Designing a nanobody against a DUF7079 family protein

The binder covers a patch of helices and loops on a DUF7079 family protein from Pseudomonadota, a surface that mixes aromatic, aliphatic and charged side chains. All structures and binding outcomes here are computed, and none has been checked by experiment.

Target, possibly one domain of the protein: MLPPGEDLKDRQPVWDYLQYFWMDTDPEILFPRIVNICANSKYSLDEIEQIFWNELEPAVGFNLWGIAGEWAGFEIDWLSERILKKNRFGRPLPLRQLRPHASHWWGRLKSAVSARRDSEHAGSVA

Starting nanobody: QVQLVESGGGLVQAEGSLRLSCLVSGDAFGGMFMGWYRQAPGKQREFVARIERRGYTDYADSVRGRFTISKDNSKKTLYLQMGSLQPEDTAVYYCRLLAFRDYWGQGTQVTVSS

The predicted pose of the binder on its target:
Amino acid sequence: MLPPGEDLKDRQPVWDYLQYFWMDTDPEILFPRIVNICANSKYSLDEIEQIFWNELEPAVGFNLWGIAGEWAGFEIDWLSERILKKNRFGRPLPLRQLRPHASHWWGRLKSAVSARRDSEHAGSVA
Amino acid sequence: QVQLVESGGGLVQAEGSLRLSCLVSGDAFGGMFMGWYRQAPGKQREFVARIERRGYTDYADSVRGRFTISKDNSKKTLYLQMGSLQPEDTAVYYCRLLAFRDYWGQGTQVTVSS
């Protein structure tokens, strides 16, 4: 997987939708869209896991306690700039037991993306 | 402070058209998505249409093909173009902005006479 700064065109749609898991909102509303964006991306499940845990989580996981006010969600240029500054690309995944909310949604997302990709493959194989 | 103000409701005859507007104050316009919901008397509030940040749209089956959601970022305004209106479209229509927080407008009445 390319470094995030060398892959913006393909990375940004995934970043833009993954951020929803860290917002003060119900991710269920857009969950089908998030799954489709991930499933249709060029990234494997292992790569999406790296993006989720080592790119999104470091950028937005702690913003909620340090930033209060009226946010529109993170604008993609701002979010991208923050990810490029904060990412842990190429490093081991973090300890997930310390992040129960994100771990719950990662588990849901992984299962749904896998099922979506398997359904598409099964439909093409008789 | 974020506020959503709907306008454009009113009385219209069946098969008529209306355009609803929702003006967003502050810097929260767009959010993750913006949308329209409606509530008829004695019924639960229901989803009508949604436009997501990256431009994807979704519609309730009952309005698909008749209603069009759109936005104008420069005017900070969300629109719902309603065509081929029927009496069952009669409801209070609410604008919703899902951003860091969940914002709702006060609603605008749409009444479709037969």
């Amino acid at each position: 997987m390319l470094p995030p700064g060398e892959d913006l065109k393909d990375r940004q749609p995934v970043w833009d939708y993954l951020q929803y898991f860290w917002m003060d909102t119900d991710p269920e509303i857009l969950f089908p869209r998030i799954v489709n964006i991930c499933a249709n991306s060029k990234y494997s499940l292992d790569e999406i896991e790296q993006i989720f845990w080592n790119e999104l989580e470091p950028a937005v996981g702690f913003n909620l306690w340090g930033i209060a006010g009226e946010w529109a969600g993170f604008e993609i240029d701002w979010l991208s700039e923050r990810i490029l500054k904060k990412n842990r690309f190429g490093r081991p995944l973090p300890l997930r037991q310390l992040r129960p909310h994100a771990s719950h949604w990662w588990g849901r997302l992984k299962s749904a993306v896998s099922a979506r990709r398997d359904s598409e493959h099964a439909g093409s194989v008789a | 402070q974020v506020q959503l103000v709907e306008s454009g409701g009113g009385l219209v005859q069946a098969e008529g058209s209306l355009r609803l507007s929702c003006l967003v104050s502050g810097d929260a316009f767009g959010g993750m998505f913006m949308g329209w919901y409606r509530q008829a008397p004695g019924k639960q509030r229901e989803f009508v249409a949604r436009i997501e940040r990256r431009g994807y749209t979704d519609y309730a089956d009952s309005v698909r093909g008749r209603f069009t959601i759109s936005k104008d970022n420069s005017k900070k305004t969300l629109y719902l173009q309603m065509g081929s209106l029927q009496p069952e479209d009669t409801a209070v229509y609410y604008c919703r902005l899902l951003a860091f927080r969940d914002y709702w407008g006060q609603g605008t009445q749409v009444t479709v006479s037969s």

Numbering runs sequentially along each chain, without an antibody numbering scheme. At the start, the binder's CDR1 loop lies against target Y20, M23, I29, L30 and A72. CDR2 reaches the helical face bearing D16, Y17 and R33, while CDR3 meets loop residues D24, T25, W71 and A72. Each round makes one mutation in the parent, the best binder so far.

1. Does L98V leave the binder better or worse at binding than the parent? Better, by prediction. In CDR3, L98 rests on target T25, and the shorter valine keeps that contact while adding Y20. A compact, branched side chain seems to fit more snugly between the two. L98V is carried forward.

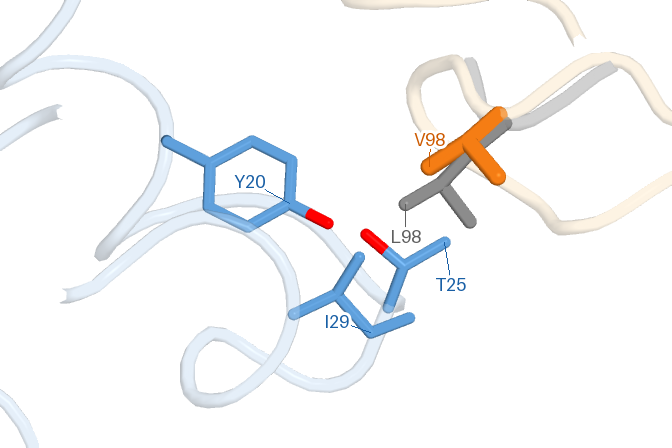
L98V beside target Y20, T25 and I29, with the old side chain gray, the new one orange and target residues blue. Only one of the repeated predictions is pictured each time, with dashes for its possible hydrogen bonds; the text counts only contacts that most of the models share.

2. Would an F33Y variant be expected to bind better or worse? Worse. This CDR1 phenylalanine touches target Y20, I29 and L30, whereas tyrosine loses Y20. New contacts from binder R50 to target I29 and binder F100 to target A68 do not compensate. The added hydroxyl may sit poorly on this greasy patch, and F33 stays.

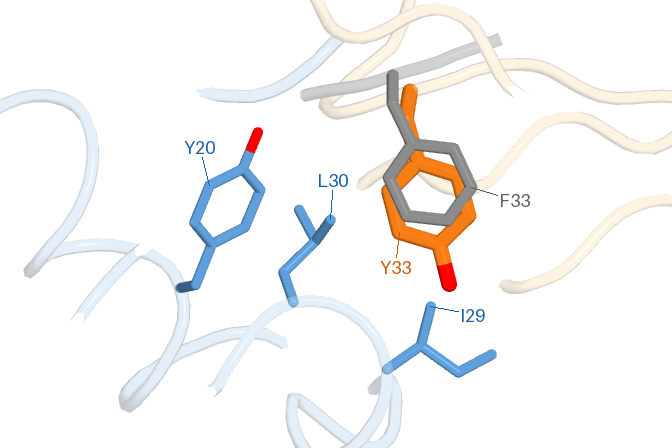
F33Y with target Y20, I29 and L30.

3. What does R53V do to target engagement? It is predicted to make it much stronger. The CDR2 arginine forms a salt bridge with target D16 and a hydrogen bond to the backbone of target F74. Valine gives up both and lies against D16 and Y17. Binder M32 also gains target L30, and the backbone of binder A99 gains a hydrogen bond to target T25. Removing a long, flexible side chain may let the whole binder settle better. The parent now carries L98V+R53V.

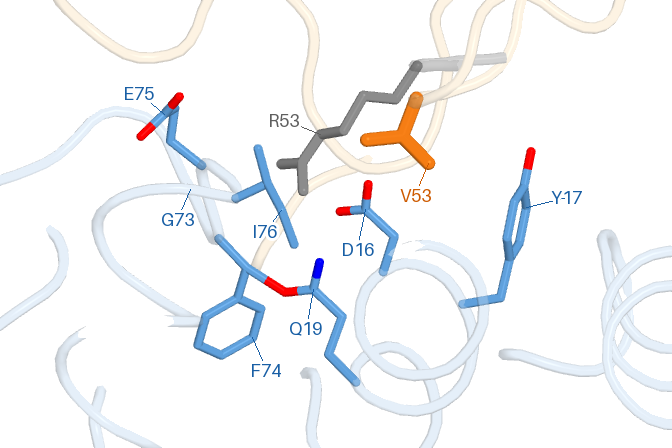
R53V among target D16, Y17, Q19, G73 and F74.

4. Does F33L strengthen or weaken the modelled complex? It weakens it greatly. Phenylalanine spans target I29 and L30, but leucine reaches only L30. Binder M32 loses target Y17 and L30, and binder R50 loses L30, although new backbone hydrogen bonds and a contact appear elsewhere. Taken with F33Y, this suggests that the site prefers a plain aromatic ring.

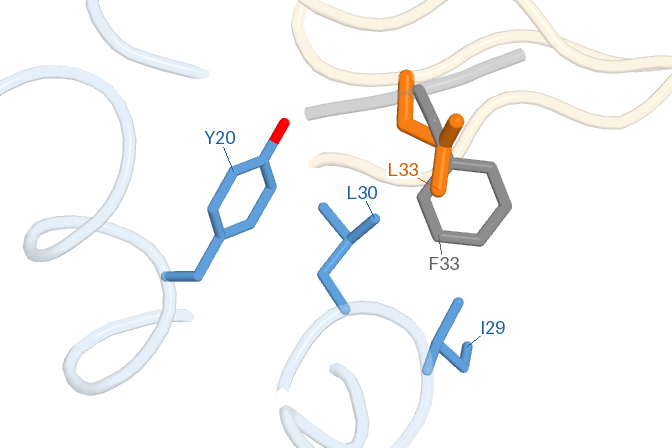
F33L against target Y20, I29 and L30.

5. Does D27H reduce predicted binding? Yes, sharply. This CDR1 aspartate has no lasting contact with the target, yet with histidine there the binder cannot be placed reliably. The contacts do not explain the loss.

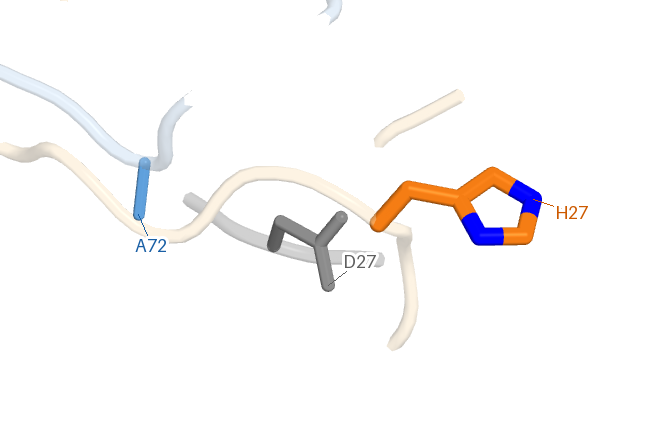
D27H near target A72, with the variant laid onto the parent's pose.

6. Is binding better or worse with M32F? Far worse, as computed. The CDR1 methionine nestles among target Y17, Q19, Y20, M23 and L30, and phenylalanine keeps all but Q19. Binder V98 also loses target Y20, and A99 loses its hydrogen bond to target T25. A rigid ring probably fits less well than a flexible chain and disturbs the seating of CDR3.

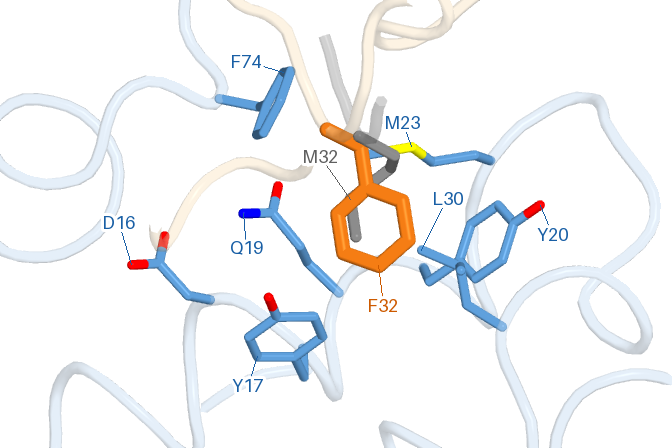
M32F surrounded by target Y17, Q19, Y20, M23 and L30.

7. If an R50Y variant were made, should it bind better or worse? The prediction is much worse. In CDR2, R50 leans on target L30, and tyrosine leaves no dependable binding arrangement. Arginine's long, flexible stem may cover the leucine in a way a ring cannot, though one contact is thin evidence.

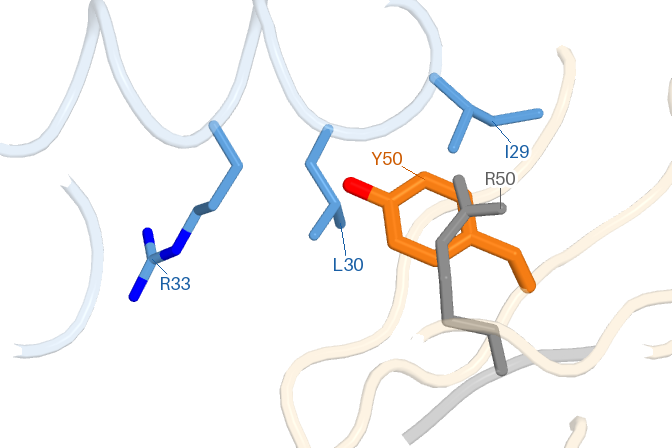
R50Y near target I29, L30 and R33.

8. What follows from M32Y for target engagement? It probably becomes much weaker. Tyrosine retains target Q19, Y20 and M23 but loses methionine's contacts with Y17 and L30, and binder F100 picking up target A68 does not make up for it. Both aromatic replacements fare badly, which points to shape mattering more here than added bulk.

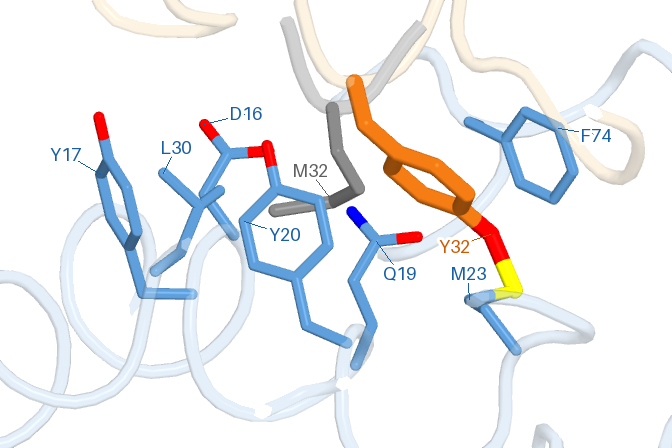
M32Y amid target Y17, Q19, Y20, M23 and L30.

9. Does D27L strengthen or weaken the complex? It is predicted to weaken it severely. As with histidine, the binder has no trustworthy placement, although the aspartate makes no consistent target contact. D27 might help shape CDR1 or supply a useful charge, but the contacts cannot say.

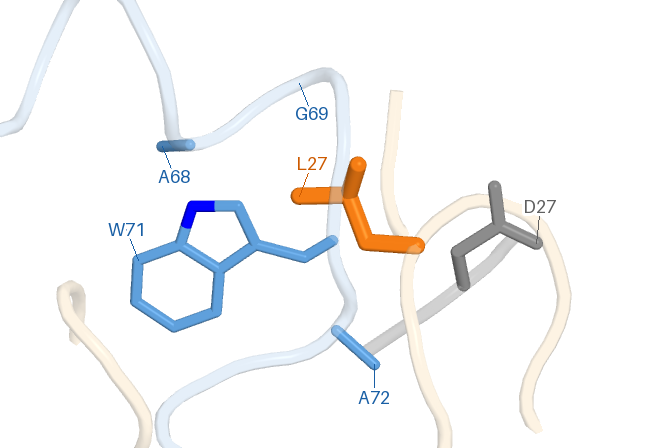
D27L near target A68, G69, W71 and A72, overlaid on the parent's pose.

10. Is R54F expected to reduce binding? Yes, by a wide margin. This CDR2 arginine lies along target P13, D16 and Y17 and makes a salt bridge with D16. With phenylalanine, which cannot pair with that charge, the binder's position becomes uncertain. R54 is the parent's only remaining salt bridge to D16, which may be why it is harder to spare than R53.

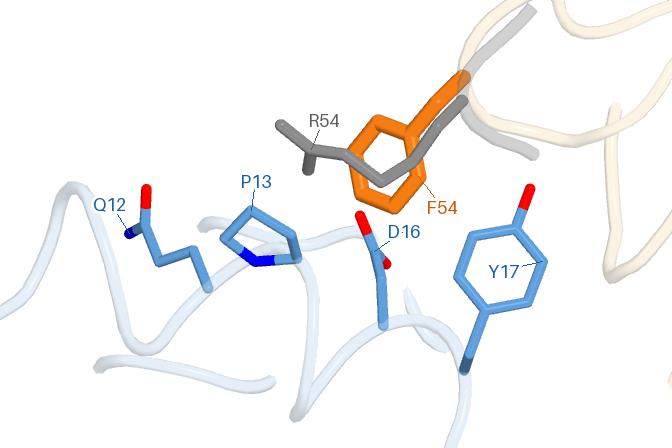
R54F by target Q12, P13, D16 and Y17, overlaid on the parent's pose.

11. Does Y56M bind better or worse than the parent? Far worse, in the model. The CDR2 tyrosine rests against target R33 and I37, and methionine yields no convincing complex. A broad, flat ring likely covers the arginine and isoleucine better than a narrow chain does.

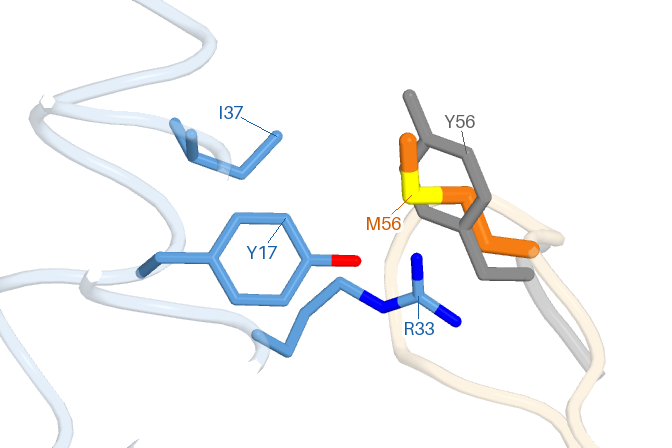
Y56M with target Y17, R33 and I37.

12. Would ordering E52I be expected to give a tighter or a looser binder? A much looser one. In CDR2, E52 makes a hydrogen bond to target Y17 and a salt bridge with R33, and it touches L30. Isoleucine can form neither polar bond, and no reliable arrangement emerges. Those two target side chains appear to need a polar partner.

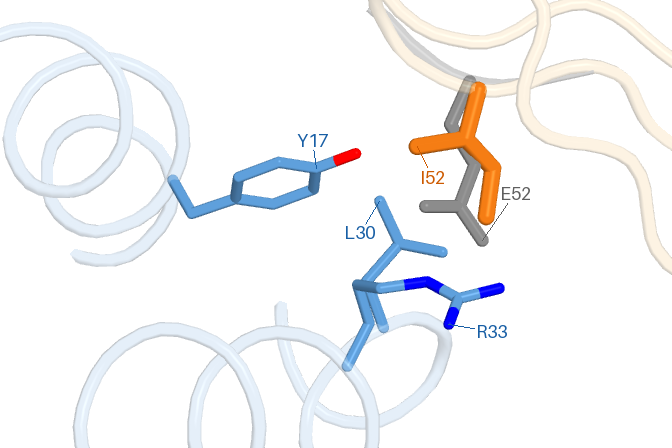
E52I among target Y17, L30 and R33, overlaid on the parent's pose.

13. How does V98W affect target engagement? It is predicted to fall steeply. Valine sits against target Y20 and T25, whereas tryptophan leaves the binder without a clear placement. Since even leucine does less well than valine here, the large ring system probably lacks room.

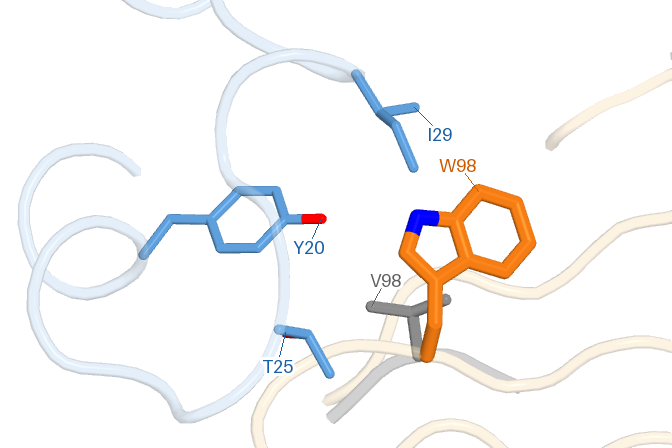
V98W beside target Y20, T25 and I29, overlaid on the parent's pose.

14. Does R50N strengthen or weaken the computed complex? It weakens it greatly. Arginine touches target L30, while the short, neutral asparagine gives no credible way to bind. Tyrosine and asparagine both lack arginine's reach and charge, so either property could matter.

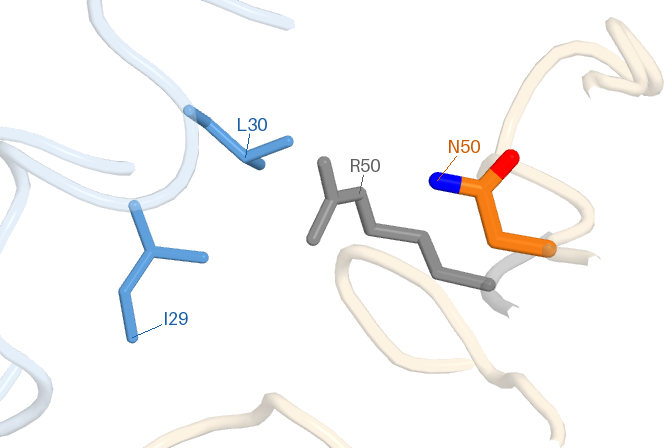
R50N near target I29 and L30.

15. Does F100T reduce binding? No, predicted binding holds about level. The CDR3 phenylalanine contacts target M23, W65 and W71, and its backbone hydrogen-bonds to that of target D24. Threonine keeps the D24 bond and the W65 contact, trading the other packing for a hydrogen bond to the backbone of W71. The preserved and new bonds may offset the missing ring. With no clear gain, the parent keeps F100.

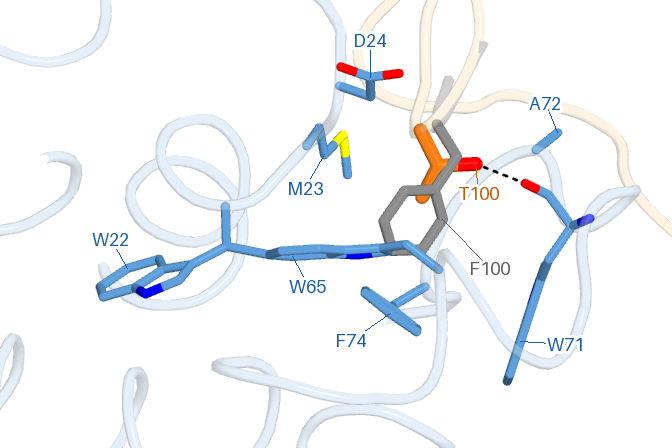
F100T among target M23, D24, W65 and W71.

16. Does V98S leave binding better or worse? Much worse, by prediction. Valine's packing against target Y20 and T25 gives way to a complex that cannot be modelled with assurance. Serine is probably too small and polar, whereas leucine and especially tryptophan seem too large.

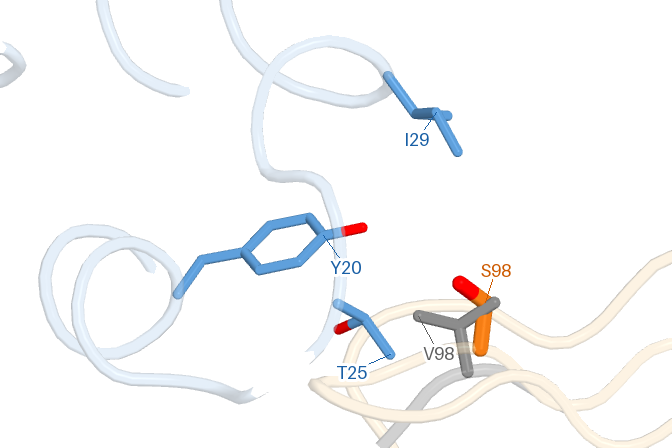
V98S by target Y20, T25 and I29, overlaid on the parent's pose.

17. Should a Y56G variant bind better or worse? It is expected to bind far worse. Glycine removes the side chain that covers target R33 and I37, and the binder finds no settled position. Together with Y56M, this suggests that the ring itself is valuable.

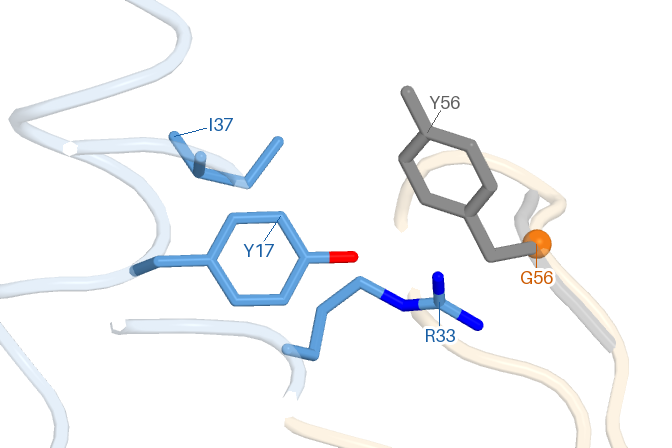
Y56G near target Y17, R33 and I37, overlaid on the parent's pose.

The best design overall is L98V+R53V, from round 3. It has a confidently modelled interface and is predicted to bind far better than the starting nanobody.

Final nanobody: QVQLVESGGGLVQAEGSLRLSCLVSGDAFGGMFMGWYRQAPGKQREFVARIEVRGYTDYADSVRGRFTISKDNSKKTLYLQMGSLQPEDTAVYYCRLVAFRDYWGQGTQVTVSS

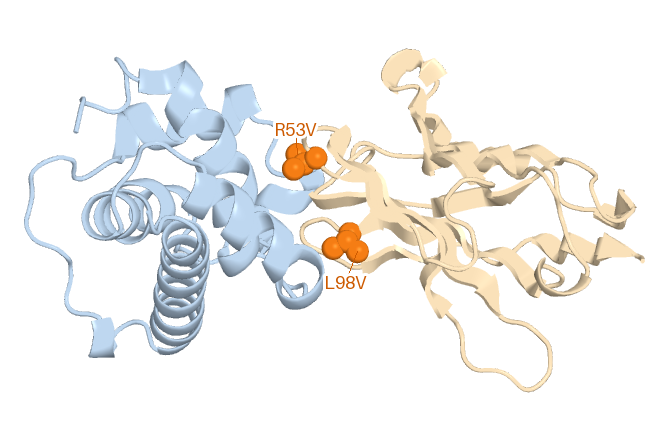
The whole final complex, with the target pale blue, the binder pale orange and the side chains changed by L98V+R53V as orange spheres.

Against this target, the predictions favor a closely fitted hydrophobic center with charge pairs beside it. At the center, they favor flexible M32 among target Y17, Q19, Y20, M23 and L30, and the plain ring of F33 on target I29 and L30. Small, branched valines suit position 53, against target D16 and Y17, and position 98, against Y20 and T25. In CDR2, the predictions also favor acidic E52 for target Y17 and R33, basic R54 for D16, aromatic Y56 over R33 and I37, and R50 beside L30. Position 100 accepts phenylalanine or threonine, both keeping the backbone bond to target D24.

The predictions argue against rings at 32, tyrosine or leucine at 33, a bulky or small polar residue at 98, removing the ring at 56, and hydrophobic replacements for the charges at 52 and 54. They also favor leaving R50 and D27 alone, even though their direct contacts reveal little about why.